# Nanobody mutations at an HPt domain interface

The target is an HPt domain-containing protein from *Aliiroseovarius*. Its site is a helical surface that mixes hydrophobic, polar and charged side chains.

Target sequence: MTEIANLTYFEDINLDRDQLRALYVRFGPVQADRNLNQSLEDLALWLARLQQAQKSGRHADLHKGVEDLKRIAQRLGMTTLARVARDVAEQCATQDSAALSATLARLSRVGERSLIAVWDLQDMSL

Starting nanobody sequence: QLQLVESGGGLVQAGGSMRLSCAASGTSTVPTMGWHRQAPGKQRELVAKIIYTVAAYDDSVKGRFTISRDNTKNTVYLQMNSLKVEDTAVYYCAAMDESRNRWLYWGQGTQVTVSS

Modelled complex:
Amino acid sequence: MTEIANLTYFEDINLDRDQLRALYVRFGPVQADRNLNQSLEDLALWLARLQQAQKSGRHADLHKGVEDLKRIAQRLGMTTLARVARDVAEQCATQDSAALSATLARLSRVGERSLIAVWDLQDMSL
Amino acid sequence: QLQLVESGGGLVQAGGSMRLSCAASGTSTVPTMGWHRQAPGKQRELVAKIIYTVAAYDDSVKGRFTISRDNTKNTVYLQMNSLKVEDTAVYYCAAMDESRNRWLYWGQGTQVTVSS
């Protein structure tokens, strides 16, 4: 019985697995893996950049990076990540620094979990 | 061309710790790298992988092993704690060919032996 462990992983993220499967049907497994891998790489790079921008206090391009994250999340069926990215973009617009700090931490955590979840689904025949 | 060289293996008692290193040489930085292992008579299995700063692990090593990287040295590490006899294997460093989604570049491997 791993119900508690499964609920913990699922509690913070939601994936549209049908959308991911549709990419494989549409493009075939080789091309879909290549496209997915490129998107996961882009996501990982943007997460690293956002974390660094948060640590340095340099937020000038935060909105643009968050919009890029949102677009990637939507393409990959990462519905929780897309919603959190939207919330961060809204917090940037209102200049509510306390809310922004909390939401950025959530964005980083949800982003990492979403990336790992999709990355693990991709691991088929190792 | 990318070359991978592992180091740090050897003999260790069960419950002990060991750190493996993988130095990458070549003209390019590869975002995705990982550690695989192959025990005698078994298929090679993924142990841990890392893409930029995000790490993922096989369930058998979660909480005991940590993959990390130092981009200034172009080096990937595997910190192995609470080692068990069943962790005995040849450990291989690997790098992903992102365009083909395949572990294309491999080191020669380093032996890790865990004694009881």

All structures and binding outcomes here are computed predictions, not measurements. Each design is compared with its parent, the best design so far. Mutations are always in the nanobody, and numbering is sequential along each chain.

## 1. Lys49Pro and Val54Leu

Does the Lys49Pro/Val54Leu design lose affinity for the target?

Yes, predicted affinity falls sharply. In the parent's CDR2, Lys49 rests against target Trp119, and Val54 against target Leu115 and Ile116. The mutant cannot be placed reliably. Proline may distort the backbone, but either mutation could be responsible.

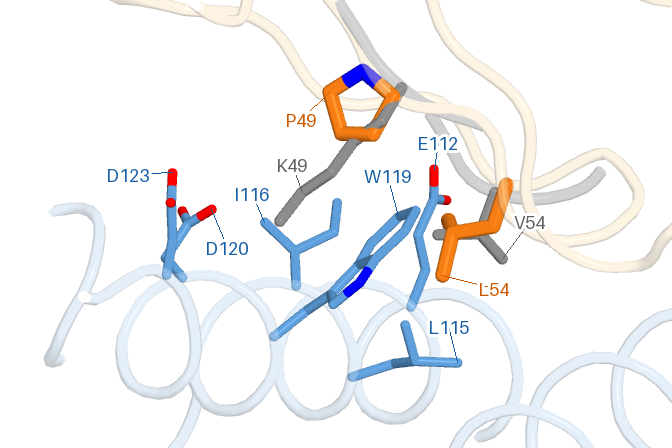
Lys49Pro and Val54Leu on the parent's pose, with old side chains gray, new ones orange, and target residues including Leu115, Ile116 and Trp119 blue. Each close-up shows one of several predicted models, with close polar atoms joined by dashes; some don't hold up in repeat predictions, and the text doesn't count them.

## 2. Lys49Tyr and Ala55Trp

Imagine the parent with only Lys49Tyr and Ala55Trp changed. How would its affinity compare?

Predicted affinity is much lower. The parent's Lys49 lies against target Trp119, while its Ala55 only grazes target Ile116. No dependable pose emerges for the mutant, perhaps because two bulky rings crowd CDR2.

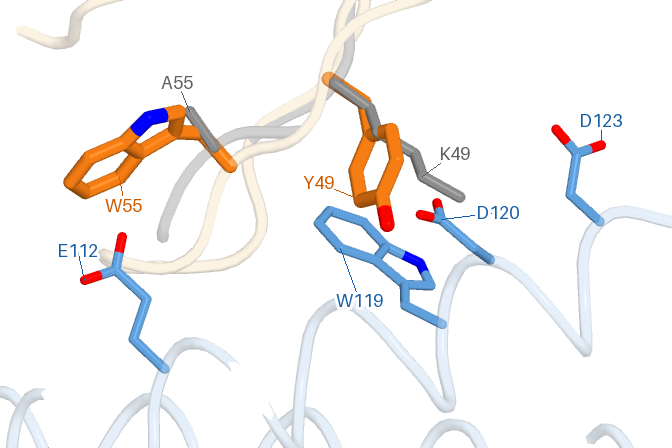
Lys49Tyr and Ala55Trp on the parent's pose, with target Glu112, Trp119, Asp120 and Asp123.

## 3. Glu98Ser and Asn101His

Is the Glu98Ser/Asn101His design a weaker or stronger partner?

Stronger, by prediction, and it becomes the parent. In CDR3, Glu98 puts a negative charge near target Glu41. Serine instead hydrogen-bonds to that glutamate and, through its backbone, to target Asn37.

Binder Asn101 only brushes target Asn37 and Gln122, whereas histidine hydrogen-bonds to both and contacts target Asp33. Reduced repulsion and new polar contacts may both contribute.

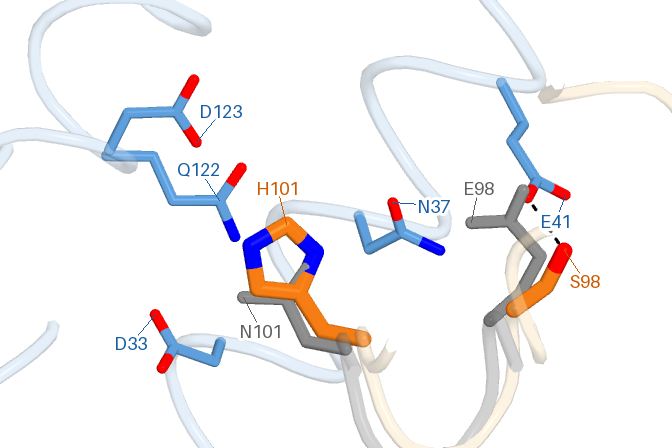
Glu98Ser and Asn101His, with target Asp33, Asn37, Glu41 and Gln122.

## 4. Ala56Phe and His101Arg

Do Ala56Phe and His101Arg cost affinity?

Yes, the predicted loss is large. The parent's Ala56 sits against target Trp119, and its His101 engages target Asp33, Asn37 and Gln122. The larger replacements may not fit, though without a trustworthy pose their contacts are unknown.

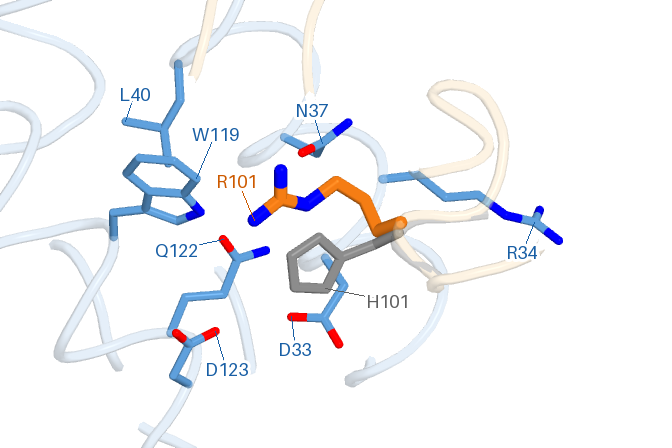
His101Arg on the parent's pose, with target Asp33, Asn37 and Gln122.

## 5. Ile50Arg and Ile51Leu

Suppose a design differs from the parent only by Ile50Arg and Ile51Leu. How does it compare?

Its predicted affinity is higher, and both mutations carry forward. Binder position 50 hardly touches target Trp119 before or after. Leucine at 51 keeps isoleucine's contacts with target Glu41, Ala44 and Trp119 but loses Leu40.

Nearby, binder Thr53 gains packing against target Ala48, while CDR3 gains and loses contacts. A subtle resettling may help, but the contacts give no clear explanation.

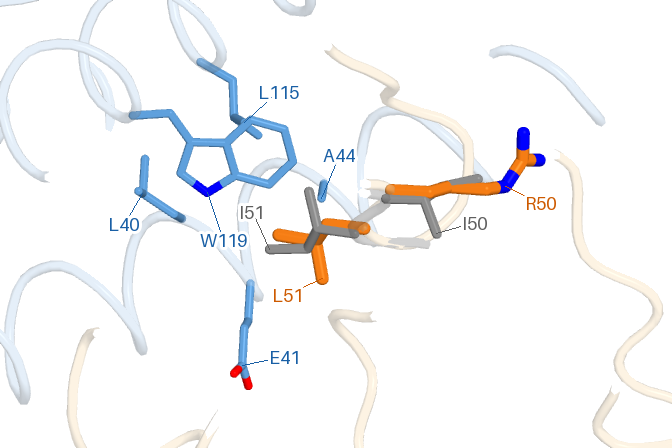
Ile50Arg and Ile51Leu, with target Leu40, Glu41, Ala44 and Trp119.

## 6. Pro31His and Ser98Tyr

Do Pro31His and Ser98Tyr make a weaker or stronger partner?

Weaker, according to the prediction. In CDR1, Pro31 leans on target Glu41, while histidine instead contacts target Asn37 and hydrogen-bonds to its backbone. Binder Ser98 only skims these two residues in this parent; tyrosine hydrogen-bonds to both and reaches target Gln38.

Binder Arg100 loses its backbone bond to target Asn37. The added contacts evidently do not guarantee a better design.

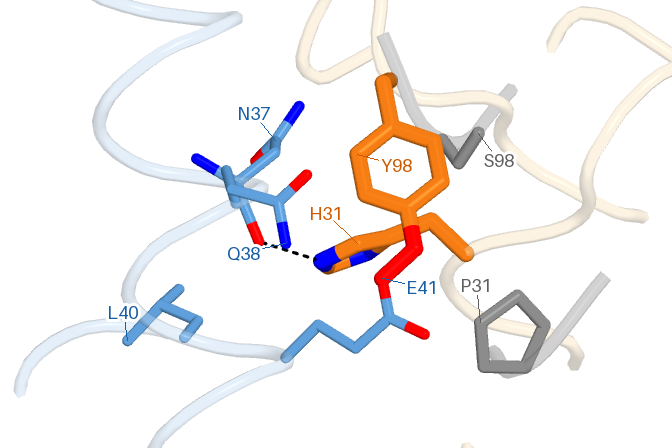
Pro31His and Ser98Tyr, with target Asn37, Gln38 and Glu41.

## 7. Met96Phe

Does the Met96Phe design lose affinity?

No, it gains predicted affinity and becomes the parent. Met96 in CDR3 has no stable target contact, and phenylalanine only grazes target Asn37. Binder His101 trades a hydrogen bond to target Asp123 for one to Asn37, while binder Arg100 loses its backbone bond to that asparagine. The ring may therefore help indirectly, by shaping the loop.

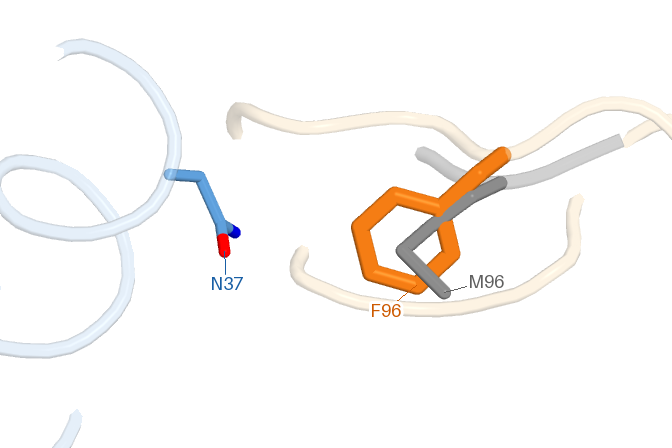
Met96Phe, with target Asn37.

## 8. Phe96Leu and Ser98Met

Imagine adding Phe96Leu and Ser98Met to the parent. How would affinity compare?

It is predicted to be far lower. Leucine loses the ring's light touch on target Asn37. In this parent, binder Ser98 hydrogen-bonds to target Glu41; methionine loses that bond while keeping the contacts with target Asn37. The missing hydroxyl, poorer loop support or both could be responsible.

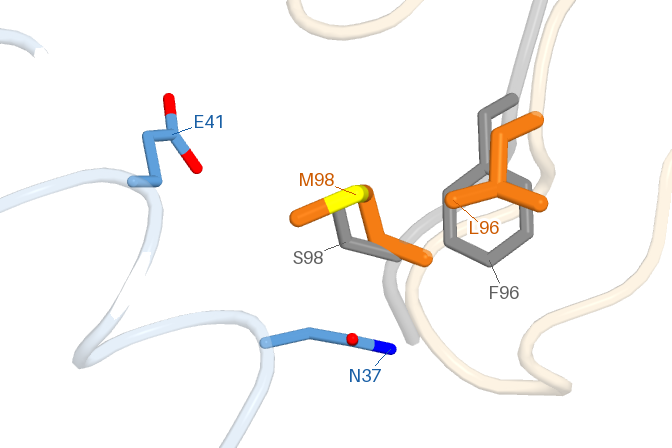
Phe96Leu and Ser98Met, with target Asn37 and Glu41.

## 9. His101Lys

Is the His101Lys design a weaker or stronger partner?

Much weaker, as modeled. Lysine forms a salt bridge with target Asp33 and still contacts Gln122, but loses histidine's hydrogen bond to target Asn37. This pocket seems to suit a compact polar ring better than a flexible, charged chain.

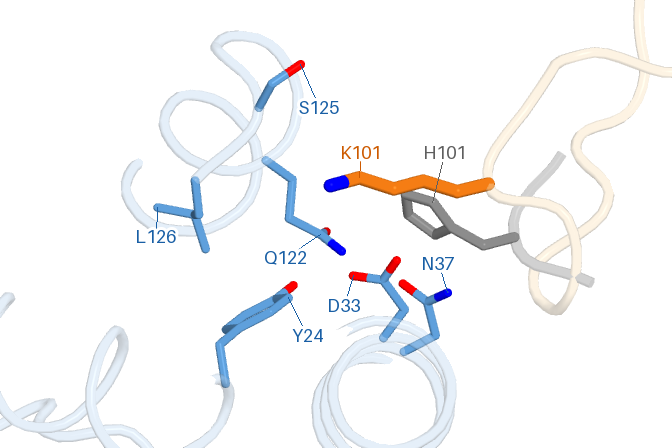
His101Lys, with target Asp33, Asn37 and Gln122.

## 10. Tyr52Glu and His101Gly

Does the Tyr52Glu/His101Gly design lose affinity?

Yes, predicted affinity drops steeply. Glutamate keeps tyrosine's contacts with target Ala44 and Leu45, but brings a charge to that hydrophobic patch. Glycine gives up histidine's packing against target Asp33 and Gln122 and its bond to Asn37. Either change could be costly.

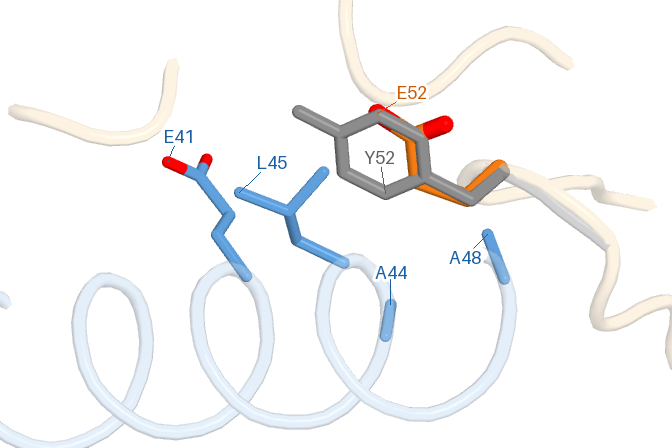
Tyr52Glu, with target Glu41, Ala44, Leu45 and Ala48.

## 11. Tyr52Phe and Ser98Thr

Picture the parent with just Tyr52Phe and Ser98Thr. How would its affinity compare?

Computed affinity is far lower. Phenylalanine covers target Ala44 and Leu45 as tyrosine does. Threonine retains serine's contacts with target Asn37 but loses the hydrogen bond to target Glu41, possibly because its extra methyl group turns the hydroxyl away.

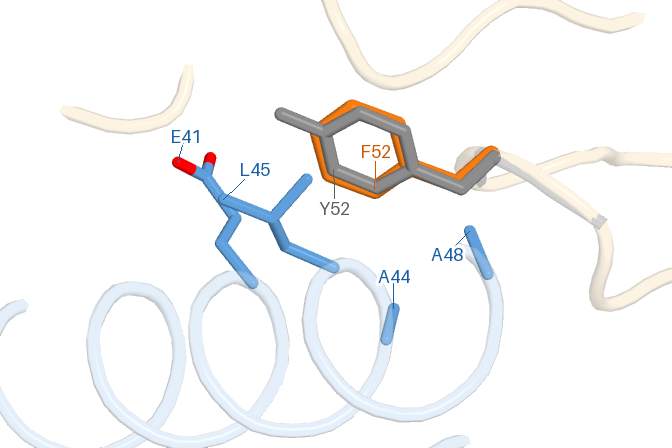
Tyr52Phe, with target Glu41, Ala44, Leu45 and Ala48.

## 12. Tyr52Asp

Does Tyr52Asp make a weaker or stronger partner?

A far weaker one, by prediction. Packing against target Ala44 and Leu45 gives way to a backbone hydrogen bond to target Glu41, and the pose shifts. Binder Lys49 gains a salt bridge with target Asp120, but binder Thr53 loses target Ala48 and Gln51. A short, charged side chain seems a poor substitute for the ring.

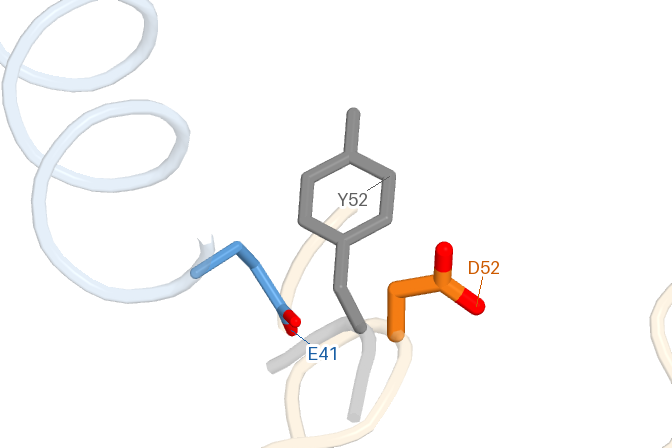
Tyr52Asp, with the parent laid onto the new pose and target Glu41 shown.

## 13. Tyr52Gly and His101Gly

Is affinity lost with Tyr52Gly and His101Gly?

Yes, the modeled loss is large. Binder position 52 leaves target Ala44 and Leu45, and position 101 leaves target Asp33 and Gln122, only brushing Asn37. Removing both rings probably sacrifices packing and loosens the loops, though their shares cannot be separated.

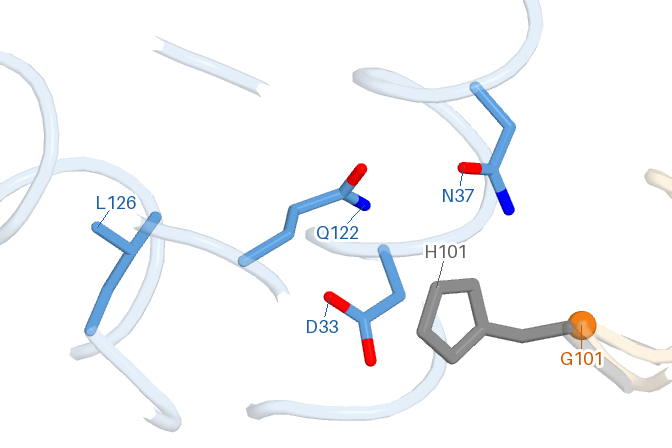
His101Gly, with target Asp33, Asn37 and Gln122.

## 14. Tyr52Phe

Imagine Tyr52Phe as the only mutation. How would affinity compare?

Predicted affinity is roughly unchanged, and the parent stays. Both rings rest on target Ala44 and Leu45, so tyrosine's hydroxyl appears dispensable. This points to Ser98Thr as the source of the loss in design 11.

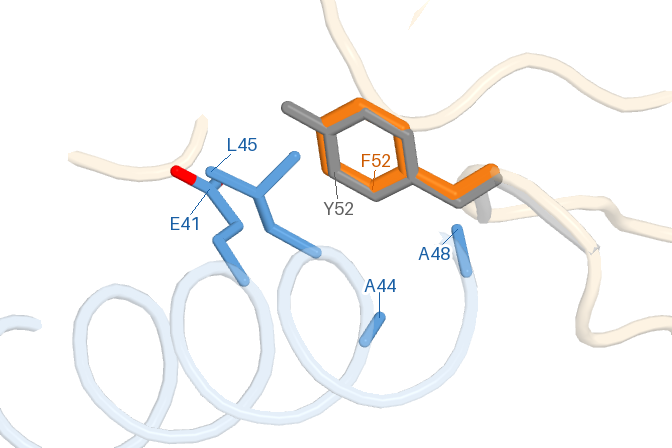
Tyr52Phe, with target Glu41, Ala44, Leu45 and Ala48.

## 15. Thr53Ile and Phe96Arg

Is the Thr53Ile/Phe96Arg design a weaker or stronger partner?

It is predicted to be much weaker. Isoleucine contacts target Leu47, Ala48 and Gln51 but cannot make threonine's hydrogen bond to that glutamine. Arginine replaces the ring's light contact on target Asn37 with a salt bridge to target Asp123, and binder His101 loses its bond to target Asn37. The lost hydrogen bonds may outweigh the new contacts.

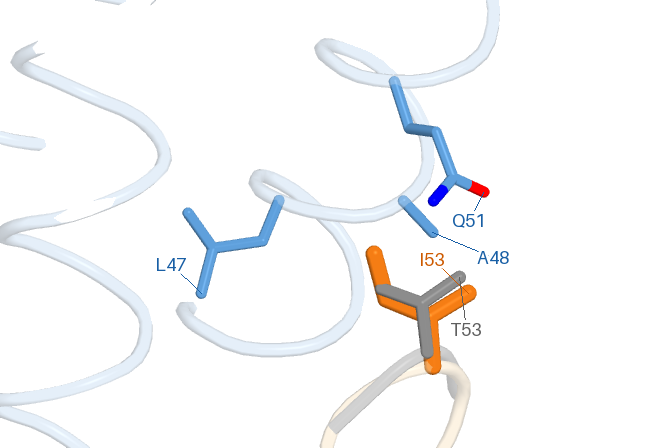
Thr53Ile, with target Leu47, Ala48 and Gln51.

## What the predictions favor

Design 7 is the best overall, predicted to bind far better than the start. It carries Ile50Arg, Ile51Leu, Met96Phe, Glu98Ser and Asn101His.

Final sequence: QLQLVESGGGLVQAGGSMRLSCAASGTSTVPTMGWHRQAPGKQRELVAKRLYTVAAYDDSVKGRFTISRDNTKNTVYLQMNSLKVEDTAVYYCAAFDSSRHRWLYWGQGTQVTVSS

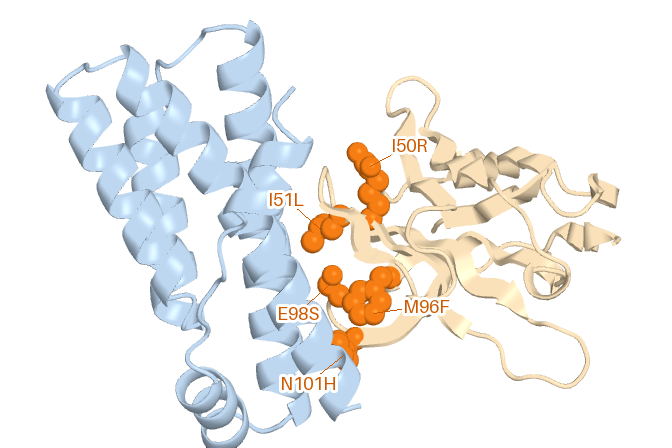
The final complex, with the target pale blue, the nanobody pale orange and side chains that differ from the start as orange spheres.

The predictions favor a CDR2 that covers the target's hydrophobic surface. Binder Lys49, Leu51 and Ala56 meet target Trp119, and binder Val54 meets target Leu115 and Ile116. Binder position 52 suits tyrosine or phenylalanine over target Ala44 and Leu45, while binder Thr53 offers a hydrogen bond to target Gln51.

In CDR3 they favor precise polar contacts: a small serine at 98 for target Glu41 and Asn37, and histidine at 101 among target Asp33, Asn37 and Gln122. Phenylalanine at binder position 96 may support that arrangement.

They argue against acidic residues at binder position 52, lysine at 101 and even threonine at 98. Paired mutations also suggest caution with negative charge at 98, glycine at 52 or 101, and proline or added bulk near target Trp119. A new salt bridge is no assurance of improvement when existing packing or hydrogen bonds are lost.